Our target was an MmcQ/YjbR family DNA-binding protein from Actinomycetes. The site was a set of strands and their neighboring loops, offering hydrophobic side chains, exposed backbone and several positive charges.

The target sequence: MDLSAGKAGVRSRSPRPCGTAAAGARGYSPFVTTTDDIRRWATALPEVEEVSHFRFKVPVFKVRGRTFLGMGRDETTAVFCVAEQQAADAAQADPSAYESVRRPDARKSFLGLQVELGRVPAERVRNLVEEAWRQQAPKRLAAEYDRHKPV

The starting design, a helical minibinder of 65 residues: SRRAARKEALTRAFRRRPDRRTAERLFDHLAENPDILEPRARRFLLNVSNDYDDPAELMREFLAL

The predicted pose of the binder on its target:
Amino acid sequence: MDLSAGKAGVRSRSPRPCGTAAAGARGYSPFVTTTDDIRRWATALPEVEEVSHFRFKVPVFKVRGRTFLGMGRDETTAVFCVAEQQAADAAQADPSAYESVRRPDARKSFLGLQVELGRVPAERVRNLVEEAWRQQAPKRLAAEYDRHKPV
Amino acid sequence: SRRAARKEALTRAFRRRPDRRTAERLFDHLAENPDILEPRARRFLLNVSNDYDDPAELMREFLAL
């Protein structure tokens, strides 16, 4: 007996070919950002290069030679090189999802904001990708991007 | 412990010749044995070391902790 015969209705709303597609069209889940999501958002920004961590082989994203985003070893976290105050505000607001990370050298104490990707909505992570890029990009490049960015 | 003793030996080797090869040997040992590190150092090594293109620079800064 074909049990699927009872689902003859229009299912554009309920994509039964992926009957479990409640997880959504993957890489686009609003609450579970993947490495592929981050790569897509980062490489859409001007002058971004992707490199691999020298040992863990996870993606690292740079603008004009400066790292602005790097995936953690198991790709459940990532570090976003945003402004120090922005990182402090986020970590204070939700310490379960955000942590300010510091370099071991006292003169380079602030490194970036570590994010638990499973605890932050994808739209917020997308914004952090752009903010990290803006923080590390040459000011002229960031200003040019901002002038052409849709409002 | 043997893992801690090896860490110290690899650290001495790196300090004597701080080049990419000795740095990678030290890094590999630390990454394979994160339990011998304090939690904050472990998190830095496993999750934030990607800001470094040069493992010698990474290990130099890590050891300055």
């Amino acid at each position: 007996m074909d049990l699927s015969a009872g689902k003859a209705g229009v299912r554009s709303r309920s994509p039964r070919p992926c009957g479990t597609a409640a997880a959504g069209a993957r890489g686009y889940s609003p609450f579970v950002t993947t490495t592929d999501d981050i790569r897509r958002w980062a490489t859409a920004l001007p002058e971004v290069e992707e490199v691999s961590h020298f040992r863990f082989k996870v993606p690292v994203f740079k603008v004009r030679g400066r790292t602005f985003l790097g995936m953690g070893r198991d790709e459940t976290t990532a570090v976003f090189c945003v402004a120090e105050q922005q990182a402090a505000d986020a970590a204070q607001a939700d310490p379960s999802a955000y942590e300010s990370v510091r370099r071991p050298d006292a003169r380079k104490s602030f490194l970036g904001l570590q994010v638990e990707l499973g605890r932050v909505p994808a739209e917020r992570v997308r914004n952090l990708v752009e903010e990290a890029w803006r923080q590390q990009a040459p000011k002229r490049l960031a200003a040019e991007y901002d002038r052409h960015k849709p409002v | 412990s043997r893992r801690a003793a090896r860490k110290e030996a690899l650290t001495r080797a790196f300090r004597r010749r701080p080049d990419r090869r000795t740095a990678e040997r030290l890094f590999d040992h630390l990454a394979e044995n994160p339990d011998i590190l304090e939690p904050r150092a472990r998190r830095f090594l496993l999750n934030v070391s990607n800001d470094y293109d040069d493992p010698a620079e990474l290990m130099r800064e890590f050891l300055a902790l």

Every structure and outcome here was computed, and none was measured. Each candidate was made from the best design so far, which we will call the template, and compared with it. All swaps were in the binder.

## Candidate 1: R43M+E61D

The binder's Arg43, in helix 3, formed a salt bridge with target Glu99, while its Glu61, in helix 4, grazed target Arg103 and Pro104. According to the prediction, R43M+E61D bound worse than the template. It could not be placed reliably on the target, and this pair alone could not show which swap was responsible.

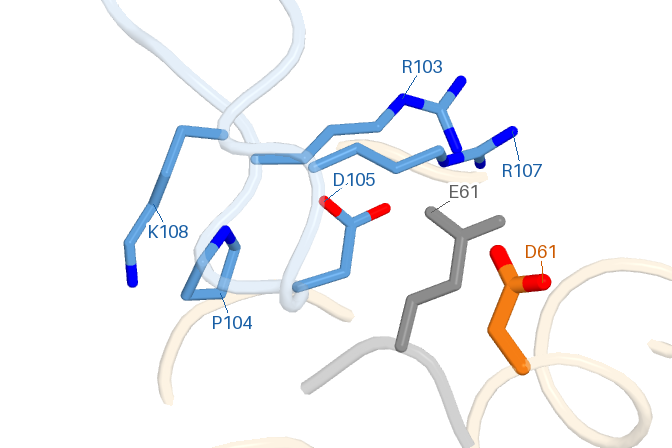
E61D near target Arg103 and Pro104, with the old side chain gray, the new one orange and target residues blue. Dashes in these pictures mark polar contacts in a single prediction; the description keeps to bonds found in a majority of the models.

## Candidate 2: F27Q+N50P

Binder Phe27, in helix 2, lay against the target loop from His53 to Phe56. Binder Asn50, in helix 3, hydrogen-bonded to the backbone of target Gly70 and Met71. Predicted affinity declined with F27Q+N50P, and no dependable arrangement emerged. Proline lacks asparagine's amide and can distort a helix, though either swap could have been to blame.

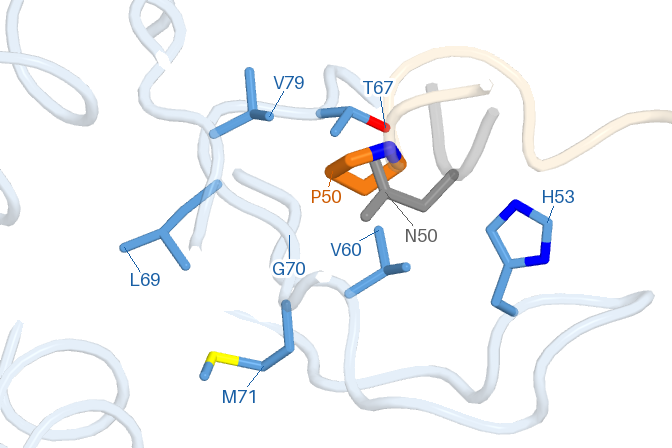
N50P near target Leu69, Gly70 and Met71.

## Candidate 3: F27D

Here aspartate replaced the binder ring that touched target His53, Phe54, Arg55 and Phe56. For F27D, the modelled interface bound worse, and its geometry was uncertain. A small, charged side chain probably suited this largely aromatic loop poorly, even with an arginine nearby.

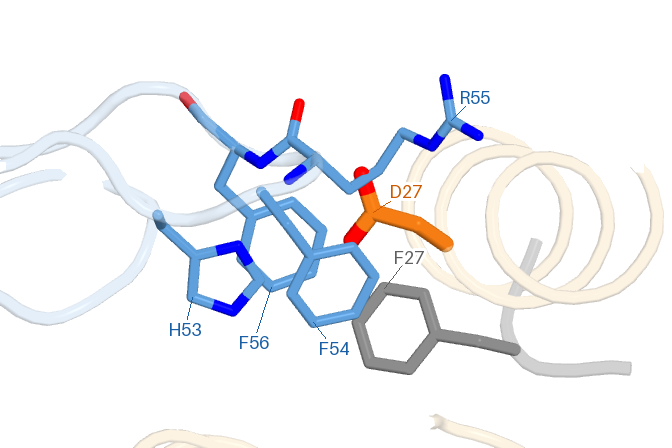
F27D laid onto the template's pose, beside target His53, Phe54, Arg55 and Phe56.

## Candidate 4: L46Q+P55Y

Binder Leu46, in helix 3, shared a backbone hydrogen bond with target Arg73, and binder Pro55, in helix 4, rested on target Phe54. The prediction had L46Q+P55Y binding worse than the template, with no clear placement. Glutamine's polarity or tyrosine's bulk may have disturbed the fit.

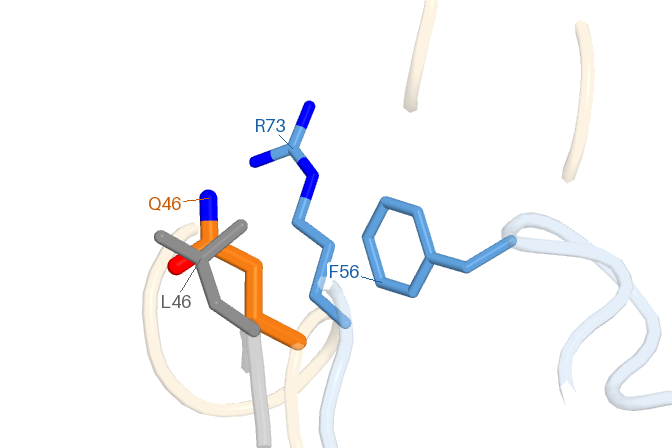
L46Q beside target Phe56 and Arg73.

## Candidate 5: F27P+D51A

Binder Phe27 contacted the target's aromatic loop, while binder Asp51, in helix 3, formed a salt bridge with target Arg103 and touched Leu111. Predicted affinity for F27P+D51A showed no real departure from the template, which we kept.

Pro27 touched target Arg55, and Ala51 still reached target Leu111. The binder shifted: its Ala31 lost target Phe56 and Arg73, while its Phe44 gained target Val101 and Arg103. The new packing, or removing the charge at position 51, may have offset the missing ring.

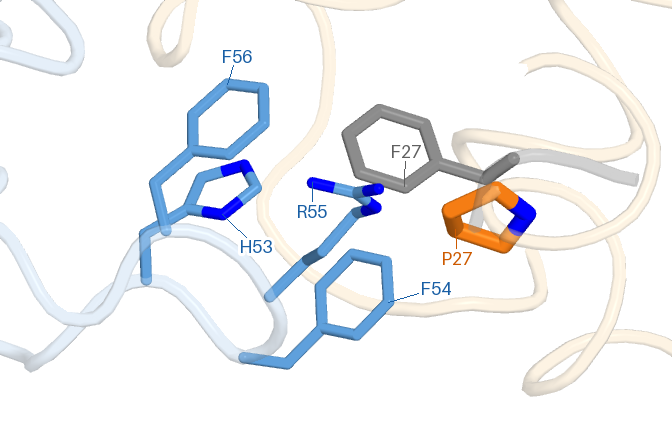
F27P beside the target loop from His53 to Phe56.

## Candidate 6: S49Y

Binder Ser49, in helix 3, made a hydrogen bond to target His53. With S49Y, the interface was expected to bind worse. No convincing complex resulted, perhaps because tyrosine carries its hydroxyl on a ring too large for serine's space.

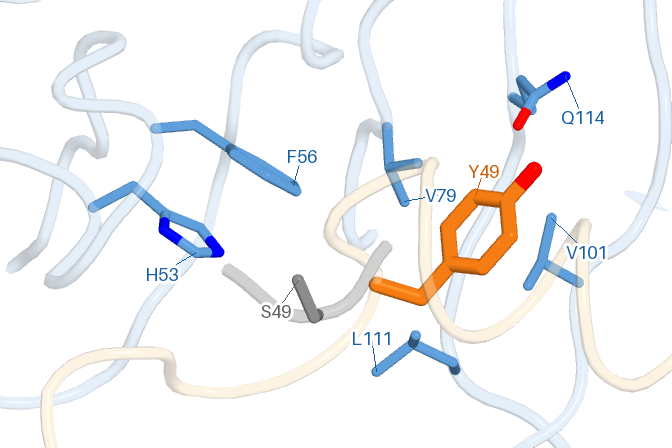
S49Y overlaid on the template's pose, near target His53, Phe56 and Val79.

## Candidate 7: N50D

This swap put a similarly sized acid in place of the binder amide that bonded to target Gly70 and Met71. N50D was predicted to bind worse than the template, and its position was unresolved. Aspartate's side chain cannot donate a hydrogen bond to a backbone carbonyl, which likely mattered here.

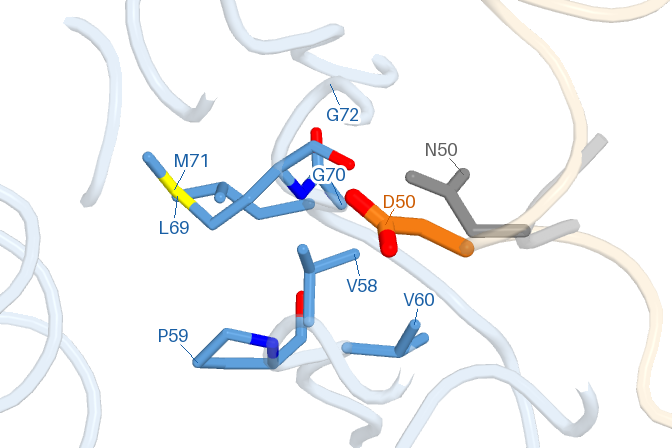
N50D laid onto the template's pose, near target Leu69, Gly70 and Met71.

## Candidate 8: L46R

Binder Leu46 met target Arg73 backbone to backbone. Computed affinity fell with L46R, leaving no trustworthy contacts to inspect. Arginine could in principle make the same backbone bond, so repulsion between the two positive side chains was a plausible cause.

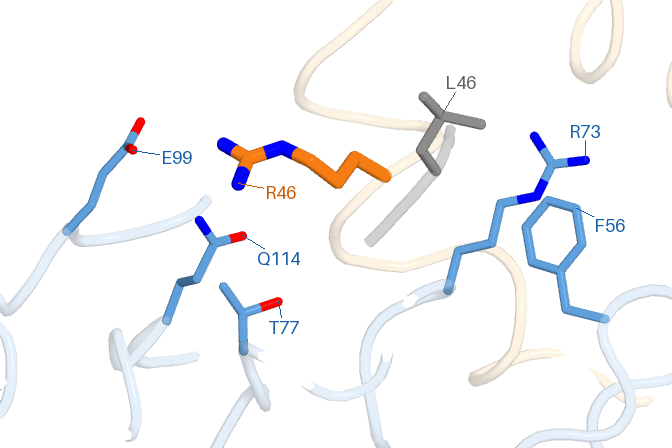
L46R overlaid on the template's pose, beside target Phe56 and Arg73.

## Candidate 9: N47S

Binder Asn47, in helix 3, only brushed target Gly72, Arg73, Thr77, Val79 and Gln114. For N47S, the modelled interface bound about as well, and the template stayed. The binder sat differently, however, with Ser47 lightly touching target Pro104 and Asp105, so the tie did not show that serine did the same job.

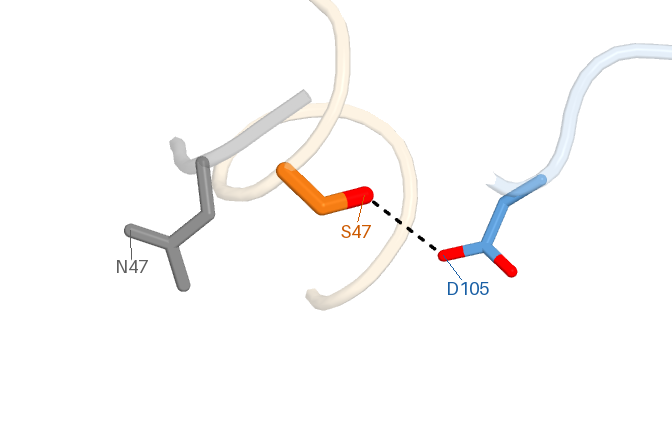
N47S near target Asp105, with the old binder laid onto the new pose.

## Candidate 10: F27Q+N50L

These swaps replaced the binder's ring against the aromatic loop and its amide against target Gly70 and Met71. According to the prediction, F27Q+N50L bound worse than the template and had no well-defined placement. Leucine's side chain cannot hydrogen-bond, a likely cost, but its effect could not be separated from glutamine's.

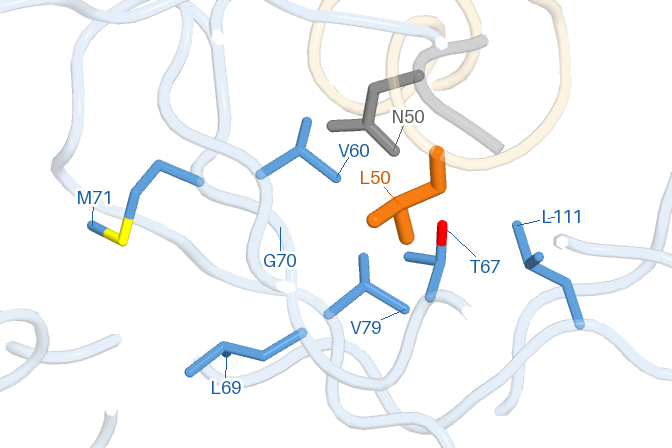
N50L near target Gly70, Met71 and Val79.

## Candidate 11: E61D

Binder Glu61, in slight contact with target Arg103 and Pro104, was shortened by one carbon. Predicted affinity improved greatly, and E61D became the template.

Asp61 formed a salt bridge with target Arg103 and packed against Pro104. Binder Glu57 also paired with that arginine, while binder Asp51 let go of it, and some packing by the binder's Phe44 and Val48 was lost. The shorter acid may have helped helix 4 engage this loop. In hindsight, the result pointed to R43M as the liability in candidate 1.

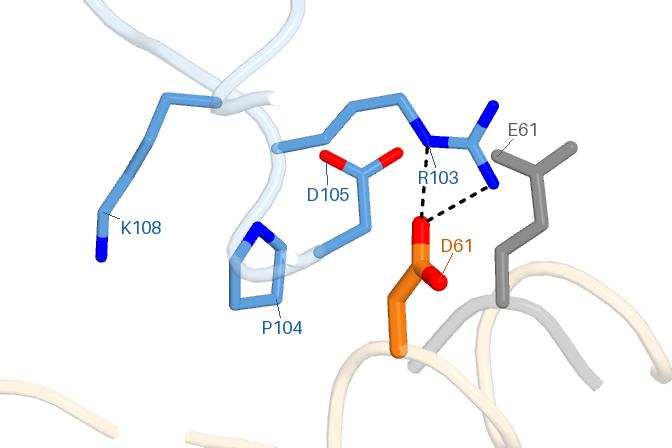
E61D beside target Arg103, Pro104 and Asp105.

## Candidate 12: Y52Q

In the new template, binder Tyr52, in the loop after helix 3, just grazed target Arg103 and Leu111. For Y52Q, the computed interface bound far worse, without a reliable arrangement. Such light contacts did not explain the loss, though the ring may have supported the binder's own shape.

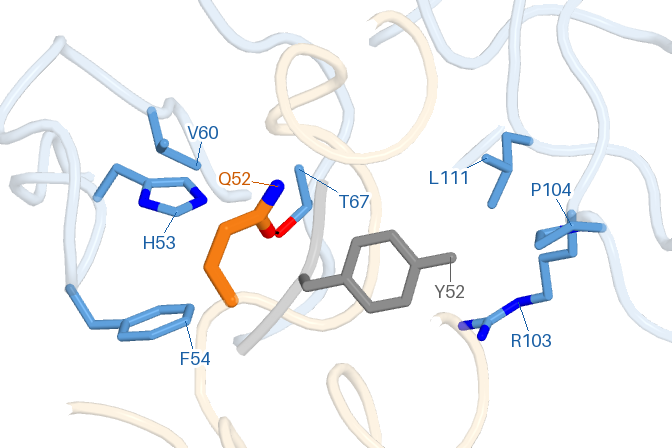
Y52Q near target Phe54, Arg103 and Leu111.

## Candidate 13: Y52F

This swap removed only the hydroxyl from the same lightly engaged tyrosine. The prediction had Y52F binding far worse than the template. Phe52 brushed target Phe54, while the binder's Arg43 and Phe44 regained target Glu99 and Pro104, respectively. A ring alone was apparently insufficient, although the contacts did not reveal why the hydroxyl mattered.

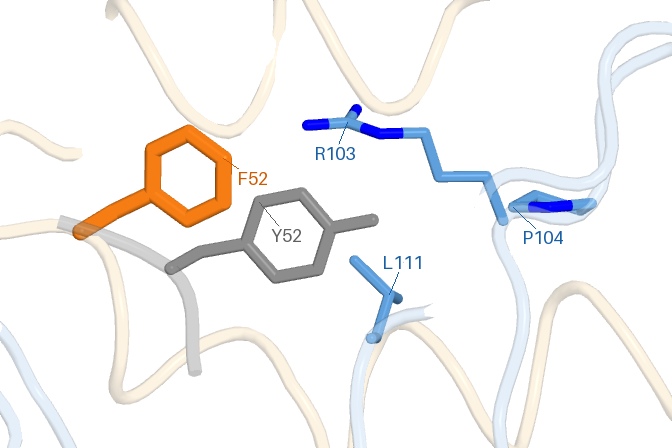
Y52F near target Arg103, Pro104 and Leu111.

## Candidate 14: R43M+D61E

Binder Arg43 had no steady target partner in this template, while binder Asp61 engaged target Arg103 and Pro104. Predicted affinity dropped sharply with R43M+D61E.

Met43 grazed target Gln114. Glu61 kept the salt bridge but lost the proline packing, and binder Leu46 lost its hold on target Arg73. Undoing E61D probably contributed, suggesting that a salt bridge alone was not enough, but R43M may have shared the blame.

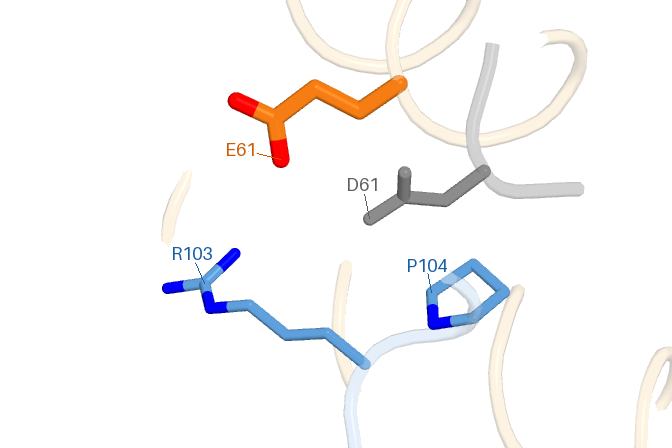
D61E beside target Arg103 and Pro104.

## Candidate 15: L46H

Binder Leu46 now packed against target Phe56 and Arg73, besides making its backbone bond. For L46H, the modelled interface bound much the same, and the swap was not carried forward. His46 lost Phe56 but kept its contacts with Arg73 and added a hydrogen bond to it, plausibly an even trade.

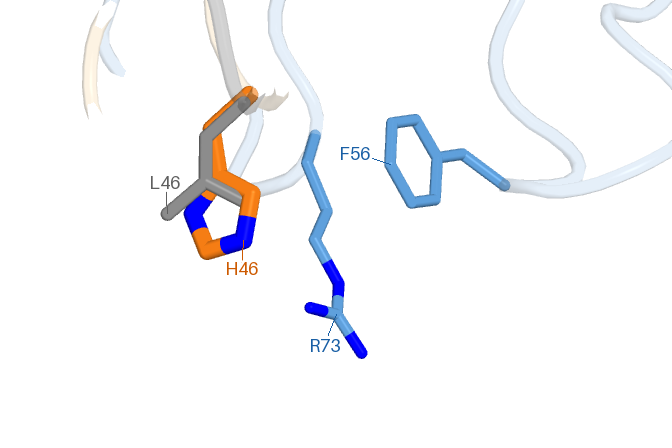
L46H beside target Phe56 and Arg73.

## Candidate 16: N47Y

Binder Asn47 still sat lightly against target Gly72, Arg73, Thr77, Val79 and Gln114. N47Y was predicted to bind far worse than the template and could not be positioned with confidence. With so many neighbors, there was probably too little room for tyrosine.

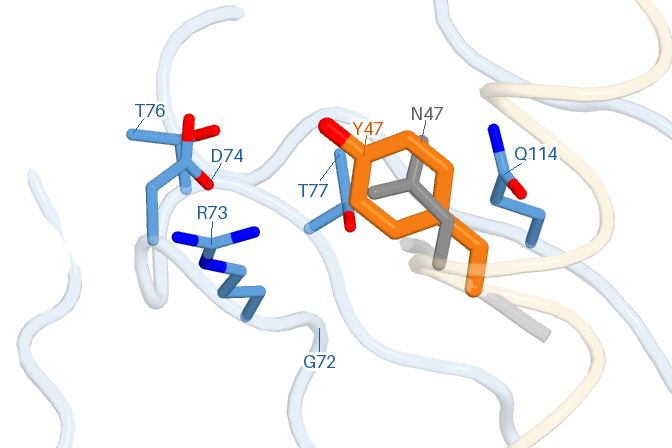
N47Y laid onto the template's pose, near target Gly72, Arg73, Thr77 and Gln114.

## Candidate 17: D51M

Binder Asp51, without its salt bridge since E61D, rested against target Val79. Computed affinity rose greatly with D51M, which joined E61D in the template. Met51 reached target Thr67, Val79 and Cys81. A flexible, nonpolar side chain likely filled this patch better and avoided the cost of burying an unpaired charge.

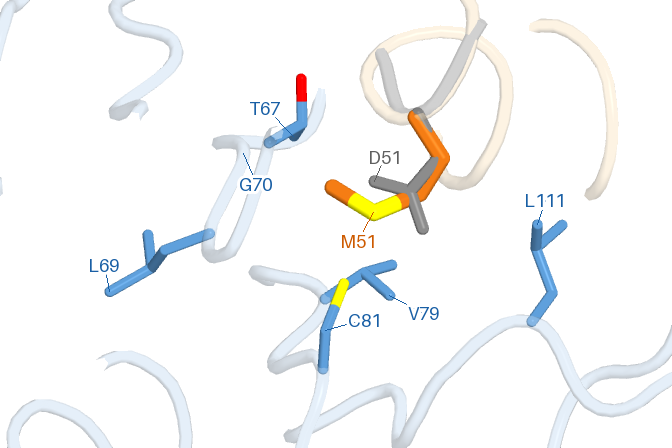
D51M near target Thr67, Val79, Cys81 and Leu111.

## Candidate 18: E24L+L65M

Binder Glu24, in helix 2, lay against target Arg55 and formed a salt bridge with it, while the binder's terminal Leu65 touched target Pro104. For E24L+L65M, the interface was predicted to bind better, and both swaps were kept.

Leu24 packed against target Phe54 and Arg55, and Met65 stayed on Pro104. Binder Phe44 gained target Pro104 and Leu111, although binder Asp61 came close to the like-charged target Asp105. Broader nonpolar packing may have outweighed the lost salt bridge, but neither swap could be credited alone.

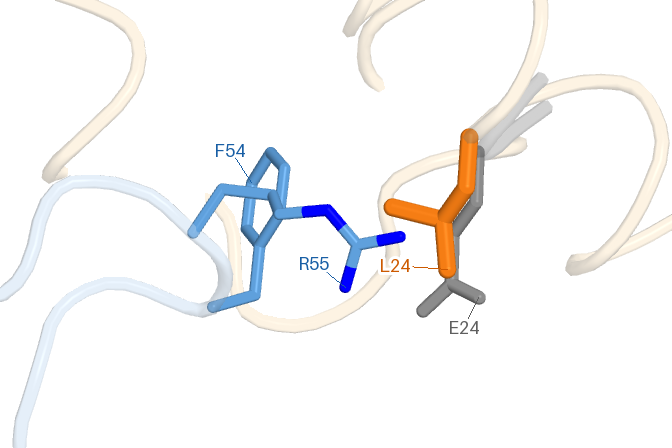
E24L beside target Phe54 and Arg55.

## What the predictions favored

The best design overall carried E24L+D51M+E61D+L65M. It ranked far above the start, and its interface was predicted with confidence.

Its sequence: SRRAARKEALTRAFRRRPDRRTALRLFDHLAENPDILEPRARRFLLNVSNMYDDPAELMRDFLAM

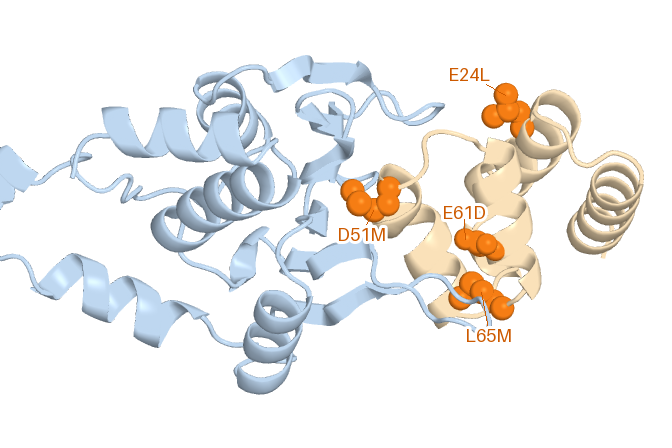
The whole final complex, with the target pale blue, the binder pale orange and side chains that differ from the start as orange spheres.

Along the target's strands, the predictions favored two different chemistries side by side in helix 3. Binder Asn50 offered a neutral amide to the backbone of target Gly70 and Met71, and binder Met51 offered a long, nonpolar chain to target Thr67, Val79, Cys81 and Leu111. Nearby, binder positions 47 and 49 did better with small polar residues than with tyrosine, and position 46 accepted leucine or histidine against target Arg73.

On one flank, the target's aromatic loop was met by nonpolar packing from the binder's Leu24, Phe27, Pro55 and Leu58, with binder Asp28 pairing with target Arg55. On the other, target Arg103 was best served by acids on helix 4, namely Glu57 and the short Asp61, while the binder's Phe44 and Met65 covered target Pro104.

The predictions argued against aspartate at binder positions 27 and 50, an unpaired acid at 51, and arginine at 46. They also favored keeping the binder's Tyr52, and probably its Arg43, even though neither made much contact with the target in the later templates.